Swapping side chains on an antibody against a Morella rubra Bet v I domain protein

The target was a Bet v I/Major latex protein domain-containing protein from Morella rubra: MAQLGKLQLKVAIKSPADKFFGFFKNNMTRFVQIFPEYFKSVEILGGGVEIEEGSVVSSRSTPMTAKAKFGDVDSESRSMTFTVIDGDILKLYKTFKANLQVTGSGYANWVIEYEKVNDSAPDPEIYKDMSAKVSKGVDAYLTGA

The starting binder was an antibody Fv: VH: QVQLQESGAELVRPGASVKLSCKASGYTSTDDNANWVKQRPGQGLEWIGNIFTYDDDTNYNQKFKDKATLTVDKSSNTAYIQLSSPTSEDSAVYYCTRHNDGLTYWGQGTTLTVSA VL: DIQLTQSPALMSASPGEKVTMTCSASSSLFFLYWYQQKPRSSPKPWIYLTSNLASGVPARFSGSGSGTSYSLTISSMEAEDAATYYCQQASDSPLTFGGGTKLELK

Backbone model:
């Protein structure tokens, strides 16, 4: 009970909301090129190109691996939910999920919900910071010259 | 094959507003990011700003905010830069670029000369 | 504004020599672009996203780096590599370019 938590952040973006959301939906494998310090590999399991409801994405990153199942994928509201189903992150958290919503007003809104395995597990601030950096890096990629 | 065709060289008097154009052709997507870059003779490159053709959203280098106005005509797929009150400091080659999915296409450059 | 400092501003290399030039940023970047420019020509995309060669760029070129320190390397200099090379960041607005490294054939 006391180990349940929620982190939120709002990141201003300069790129069009539909293009920003579309990057996460269509181009997540590019994370390896944009964020080589965070991501060593990103793969959509089952060989798809596009993230859809139920897609599973496997990533190998420093310091950990993760598999995330995608749900509530909705291009009209520019929203998707990442639920971690496997990986080193689950050594610290029984549950871990993130929601991204990209508003027409130019914001990437992240909500991270988690349950710690015990009171010794830290609040997942590193993943909130990672979400902020990922948002800014995707925006930089889309606004590059 | 994508091509960017910039308008021809311009010679203008100080203070006479000028508008340069950059037409894209051979593009399979209309959603791109049009940028303008300035290069004075023998000098480096300066980013002026960009405009997204999707929603006309613009971002300016603050140095050029009062000098340049970026617009786009979606029906002709043409990006424009208007330079207000040009001075000799505005004499340069102006490049347009189109950036999409890691690929950047450059126009040939437009030479602007502002007479003394 | 993120300042990019290229070093050296001017360098020479003989055919076959290894060439390394650097681009240092005043703040940490996500990635770096490199452009090649020859006299009277527009800049050409050369390296994108730090380490990826643009189409048509010879395999003797490579890019590397992270954070605030990046480099472009030519494993074996060729005459056609003589040009000015610019780095560019897109991590923060305004987008900025380095001052250039002019590479001459010795």
């Amino acid at each position: 009970m006391a180990q349940l938590g929620k982190l939120q952040l709002k990141v201003a973006i300069k790129s069009p909301a539909d293009k920003f959301f579309g990057f996460f939906k269509n181009n997540m494998t590019r994370f390896v090129q944009i964020f080589p310090e965070y991501f060593k590999s990103v793969e959509i399991l089952g060989g798809g190109v596009e993230i859809e409801e139920g897609s599973v994405v496997s990533s190998r990153s420093t310091p950990m691996t993760a598999k995330a199942k995608f749900g509530d994928v909705d291009s009209e509201s520019r929203s998707m939910t990442f639920t971690v189903i496997d990986g080193d992150i689950l050594k610290l958290y029984k549950t871990f999920k993130a929601n991204l919503q990209v508003t027409g007003s130019g914001y990437a809104n992240w909500v991270i919900e988690y349950e710690k395995v015990n009171d010794s597990a830290p609040d997942p601030e590193i993943y909130k910071d990672m979400s902020a950096k990922v948002s800014k890096g995707v925006d930089a990629y889309l606004t590059g010259a | 094959q994508v091509q960017l065709q910039e308008s021809g060289a311009e010679l203008v008097r100080p203070g006479a507003s000028v508008k340069l154009s950059c037409k894209a052709s051979g593009y399979t997507s209309t959603d791109d990011n049009a940028n303008w870059v300035k290069q004075r003779p023998g000098q480096g490159l300066e980013w002026i700003g960009n405009i997204f053709t999707y929603d006309d959203d613009t971002n300016y280098n603050q140095k050029f905010k009062d000098k340049a106005t970026l617009t786009v005509d979606k029906s002709s797929n043409t990006a424009y830069i208007q330079l207000s009150s040009p001075t000799s400091e505005d004499s340069a080659v102006y490049y347009c670029t189109r950036h999409n999915d890691g690929l950047t296409y450059w126009g040939q450059g437009t030479t602007l000369t502002v007479s003394a | 504004d993120i300042q990019l400092t290229q070093s050296p501003a001017l360098m020479s290399a003989s055919p076959g020599e290894k060439v390394t030039m650097t681009c240092s940023a005043s703040s940490s970047l996500f990635f770096l672009y490199w452009y090649q420019q020859k006299p009277r020509s527009s800049p050409k995309p050369w390296i994108y996203l730090t380490s990826n060669l643009a189409s048509g760029v010879p395999a003797r070129f490579s890019g590397s780096g992270s954070g605030t320190s990046y480099s472009l390397t030519i494993s074996s200099m060729e005459a056609e590599d003589a040009a000015t090379y610019y780095c560019q960041q897109a991590s923060d607005s305004p987008l900025t370019f380095g001052g250039g490294t002019k590479l001459e054939l010795k």

Heavy- and light-chain residues carry the prefixes H: and L:, while target residues have none. Numbering is sequential along each chain.

The site centred on the target's last helix and tail, from K133 to A145, flanked by patches around P16 and I34. Initially, the heavy chain hydrogen-bonded to backbone at the helix's end, while L:F30 and L:F31 lay along its side. Nothing was tested at the bench; every structure and effect on binding was predicted by a model. Each variant was built from the best design so far, the incumbent.

1. With H:T97→Y, predicted binding came out stronger than for the starting design. At the base of CDR-H3, threonine had grazed A145, whereas tyrosine made no lasting target contact. H:N35 also let go of A145, and H:F52 of S15 and P16. The contacts did not explain the gain, but this variant became the incumbent.

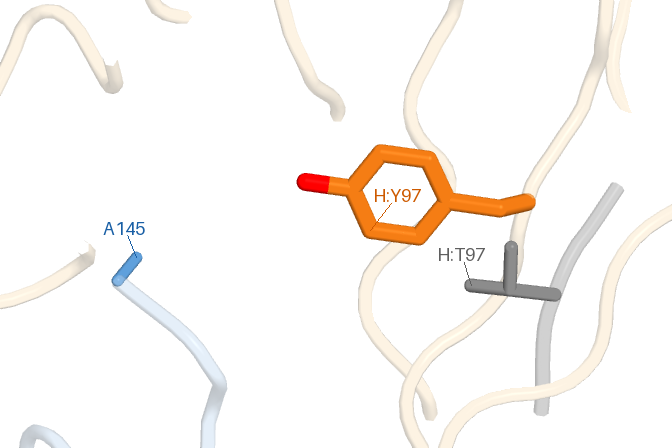
H:T97→Y beside A145, with the old side chain gray, the new one orange and the target blue. Only one of the repeated predictions is pictured each time, with dashes for its possible hydrogen bonds; the discussion ignores those that don't recur across predictions.

2. Next came L:F30→S, predicted to bind about as strongly as the incumbent. The CDR-L1 ring had covered F35, K133, K136 and G137; serine only brushed the lysines. L:F31 shifted from I34 and Y141 to G137, while L:Y48 reached Y141 and H:S29 bonded to K19, perhaps compensating. The swap was not kept.

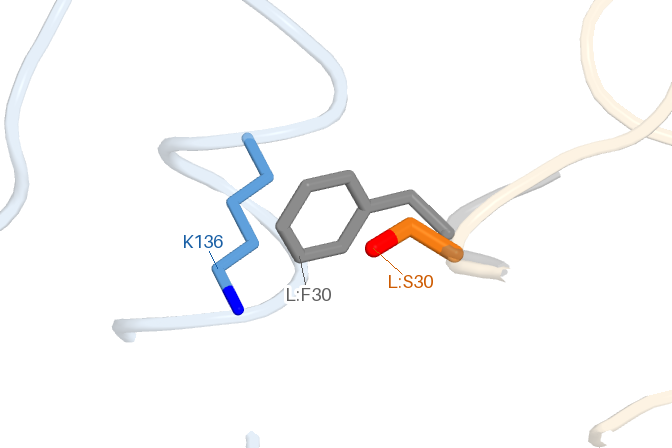
L:F30→S near K136, with the old binder laid onto the new pose.

3. For H:Y54→E + L:Y48→Q, the model predicted severely impaired binding. In CDR-H2, tyrosine had rested against K14 and P16 and hydrogen-bonded to the K14 backbone, but glutamate merely skimmed K19. The light-chain framework swap removed a faint touch on R30. The pose shifted, and H:N33 and H:H99 lost bonds to the backbone of T143 and Y141, respectively. The incumbent stayed.

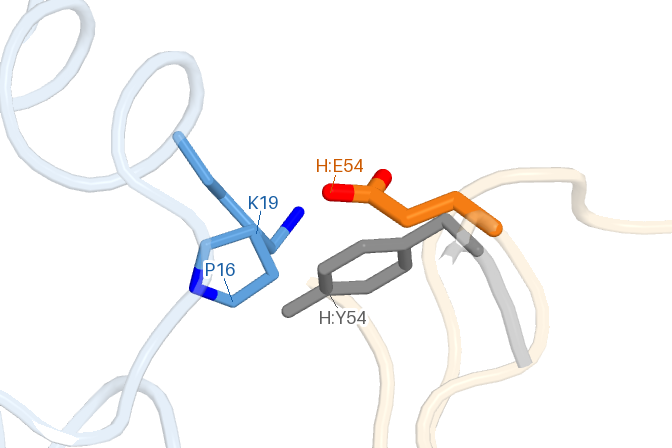
H:Y54→E near P16 and K19, with the old binder laid onto the new pose.

4. H:S29→V + H:Y54→W produced tighter predicted binding than the incumbent, and both were kept. Tryptophan preserved the K14 backbone bond and spanned P16 and T143, although H:H99 lost its bond to G144. H:29, in CDR-H1, had no stable contact before or after, so the broader ring seemed the likelier cause, though it was not tested alone.

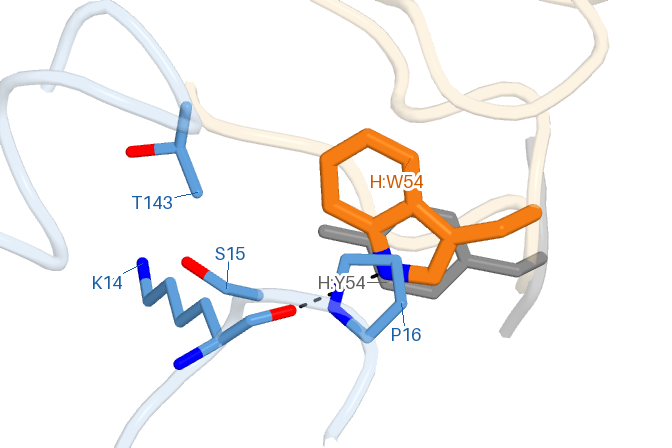
H:Y54→W among K14, S15, P16 and T143.

5. With L:F30→L + L:L49→D, modelled binding came out far weaker than for the incumbent. Leucine at L:30 retained F35 and G137 but lost K136. The CDR-L2 aspartate added a salt bridge to R30 and a hydrogen bond to Y141, while the bonds from L:N52 to Q33 and H:N59 to K14 disappeared. Stripping water from a carboxylate may have cost more than its new bonds repaid. Both swaps were dropped.

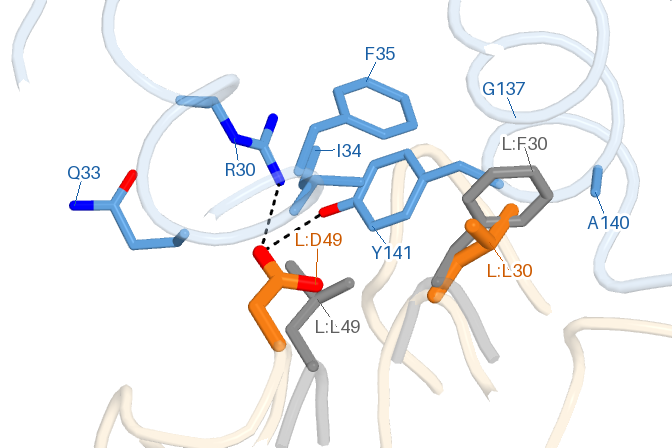
L:F30→L + L:L49→D with target residues including R30, F35, G137 and Y141.

6. The variant H:N100→S + H:G102→Y was predicted to bind more weakly than the incumbent. In CDR-H3, the shorter serine lost asparagine's hydrogen bond to K19. Tyrosine leaned on R30 and Y141 where glycine had hardly touched Y141, but neighbouring H:D101 lost its backbone bond to Y141. The added packing apparently could not replace those bonds, and neither swap was kept.

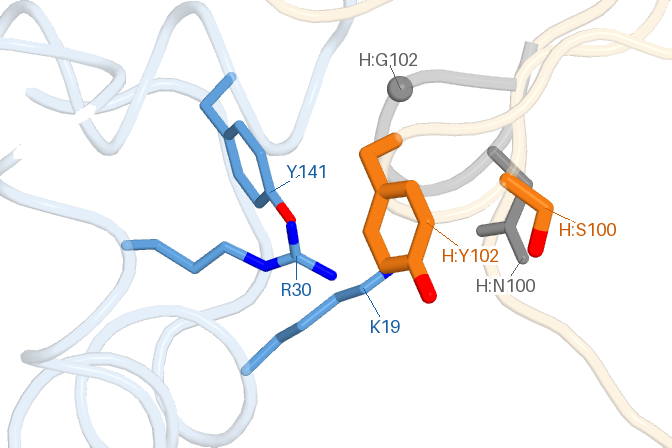
H:N100→S + H:G102→Y with K19, R30 and Y141.

7. The model's output for L:S28→A + L:F30→G was greatly impaired binding. CDR-L1 gave up a slight contact with E37 and the ring's hold on F35, K136 and G137, and L:F31 lost A140. Since serine had been tolerated at L:30, ring loss alone was a poor explanation; glycine's flexibility or the accompanying alanine may have unsettled the loop. The incumbent stood.

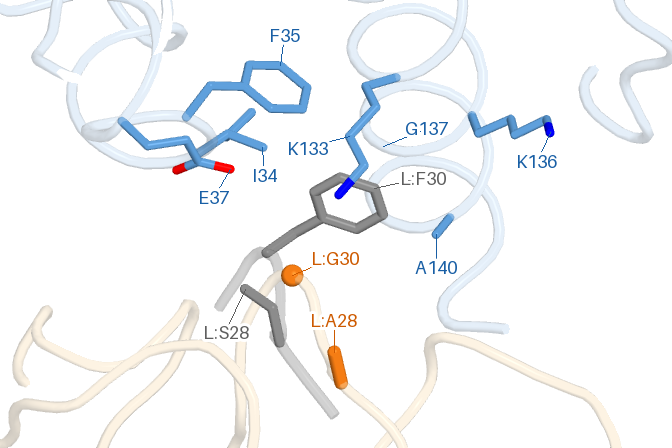
L:S28→A + L:F30→G with target residues including F35, E37, K136 and G137.

8. H:W54→G + L:S93→L gave looser predicted binding than the incumbent and was discarded. Glycine surrendered tryptophan's contacts with K14, P16 and T143. The CDR-L3 leucine reached T143, and the pose moved, exchanging several heavy-chain contacts. The loss fitted a role for a ring at H:54, without isolating it.

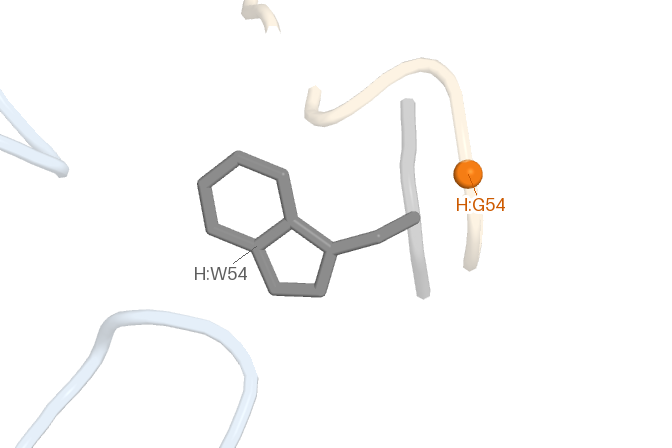
H:W54→G, with the old binder laid onto the new pose and no target residue close enough to draw.

9. With L:N52→Y + L:S91→Y, computed binding came out about equal to the incumbent's. At L:52, a hydrogen bond to Q33 became a packing contact. The CDR-L3 tyrosine gained K136 as L:F30 lost it. These looked like even trades, and extra backbone bonds from CDR-H3 brought no clear benefit. Neither swap went forward.

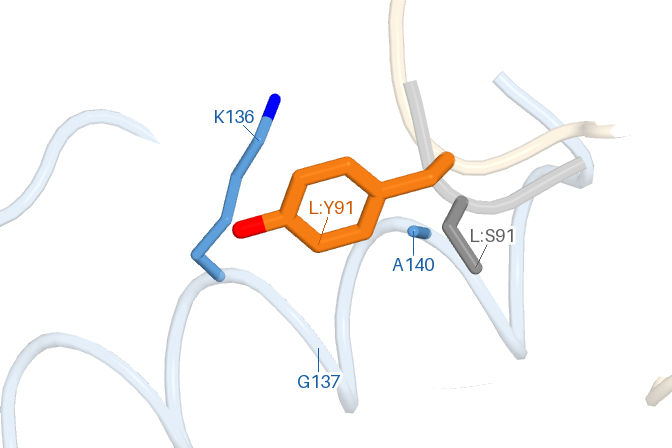
L:S91→Y beside K136, G137 and A140.

10. Evaluated next, H:W54→Y + H:N100→G was expected to bind more weakly than the incumbent. Tyrosine held K14 and P16 but not T143, and glycine had no side chain to bond with K19. Either loss could have mattered, despite new CDR-H3 bonds to the backbone of Y141 and T143. The pair was set aside.

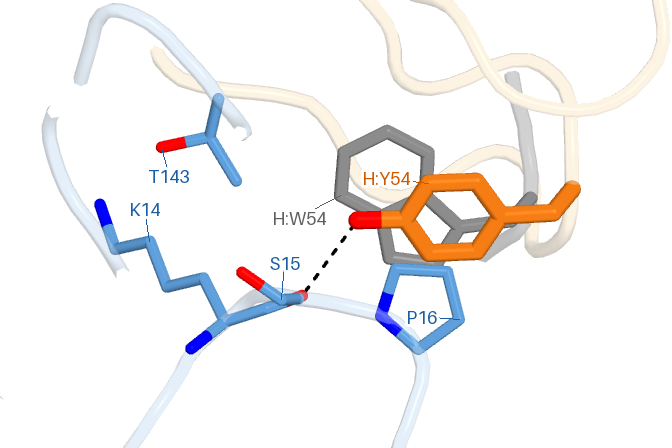
H:W54→Y among K14, S15, P16 and T143.

11. For H:N33→I + L:S91→F, the model returned impaired binding, leaving the incumbent in place. In CDR-H1, isoleucine still touched T143 but could not supply asparagine's hydrogen bond to its backbone. Phenylalanine only grazed A140 and A145, while L:F30 lost K136 and L:F31 lost A140. Exposed backbone at a helix end plausibly preferred a polar partner.

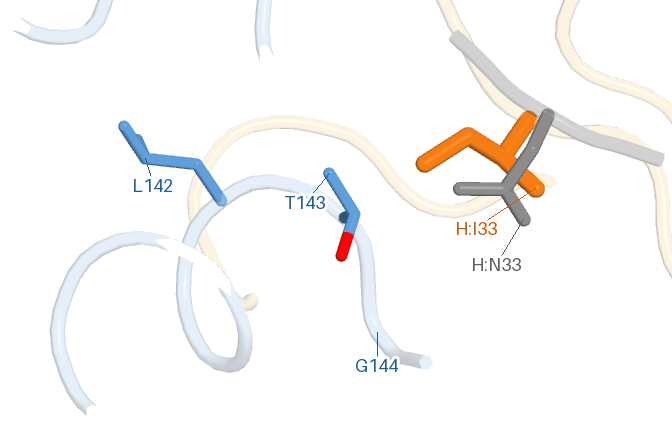
H:N33→I beside L142, T143 and G144.

12. H:W54→Y + H:N100→D, compared with the incumbent, produced looser modelled binding and was not kept. This time tyrosine retained only P16. Aspartate formed a salt bridge with K19, but H:D31 lost its backbone bond to that lysine. The charge pair apparently did not offset the losses.

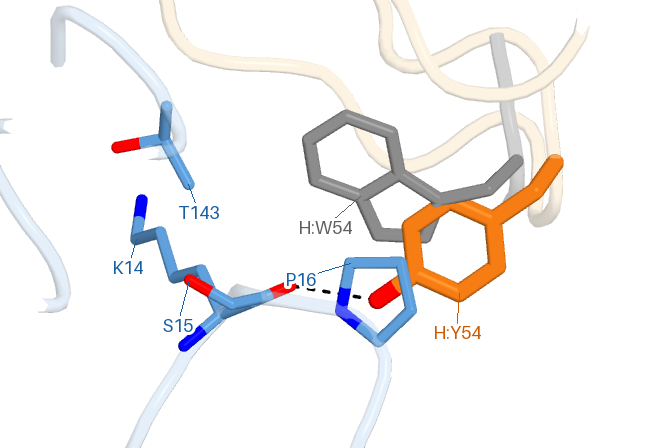
H:W54→Y with K14, S15, P16 and T143.

13. With H:F52→Y + L:L49→I, predicted binding came out stronger than for the incumbent. The CDR-H2 ring kept K14, traded T143 for A145 and hydrogen-bonded to the A145 backbone. H:N50 also bonded there, and H:H99 to the backbone of T143 and G144. Isoleucine sat against Y141 as leucine had, suggesting that the added hydroxyl mattered more, though neither swap was isolated. Both were carried forward.

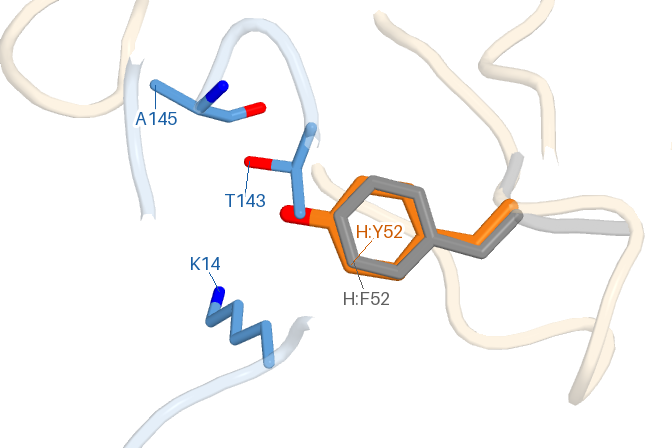
H:F52→Y with K14, T143 and A145.

14. The variant L:L32→I + L:A90→K was predicted to bind about as strongly as the incumbent. L:32 had no persistent contact either way, and the CDR-L3 lysine met G144 as alanine had. H:D101 gained a backbone bond to L142, perhaps balancing those lost from H:N50 to A145 and H:H99 to T143. The incumbent remained.

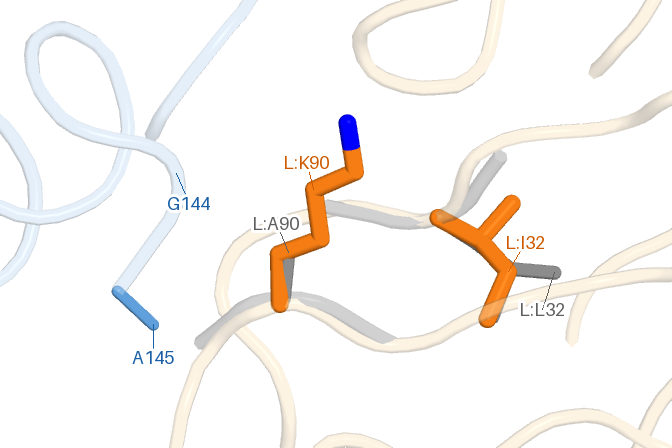
L:L32→I + L:A90→K near G144 and A145.

The best design was variant 13, carrying H:S29→V + H:F52→Y + H:Y54→W + H:T97→Y + L:L49→I. Its interface was confidently modelled, and its predicted binding was far stronger than the starting design's.

Its sequence was: VH: QVQLQESGAELVRPGASVKLSCKASGYTVTDDNANWVKQRPGQGLEWIGNIYTWDDDTNYNQKFKDKATLTVDKSSNTAYIQLSSPTSEDSAVYYCYRHNDGLTYWGQGTTLTVSA VL: DIQLTQSPALMSASPGEKVTMTCSASSSLFFLYWYQQKPRSSPKPWIYITSNLASGVPARFSGSGSGTSYSLTISSMEAEDAATYYCQQASDSPLTFGGGTKLELK

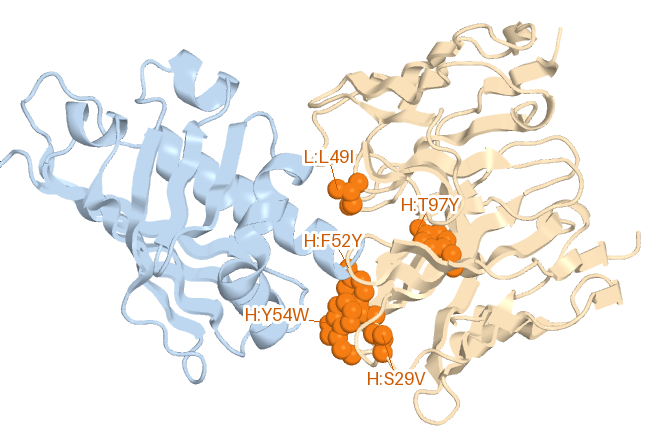
The final complex, with the target pale blue, the binder pale orange and side chains changed from the start as orange spheres.

The predictions favored a binder that met the backbone from Y141 to A145 with hydrogen-bonding side chains: H:N33, H:N50, H:Y52 and H:H99. They also favored a broad aromatic at H:54 spanning P16 and T143, and asparagine at H:100 facing K19, which H:D31 and H:D101 held by salt bridges. Tyrosine at H:97 helped without steady target contact. On the light chain, nonpolar L:F31 and L:I49 covered Y141, while L:F30 lay along the helix but could give way to serine.

The choices to avoid, all inferred from paired swaps, were glycine or glutamate at H:54, glycine at L:30, aspartate at L:49, a nonpolar residue at H:33 and bulk at H:102. A new salt bridge or extra packing was no guarantee of better predicted binding when existing hydrogen bonds were lost along the way.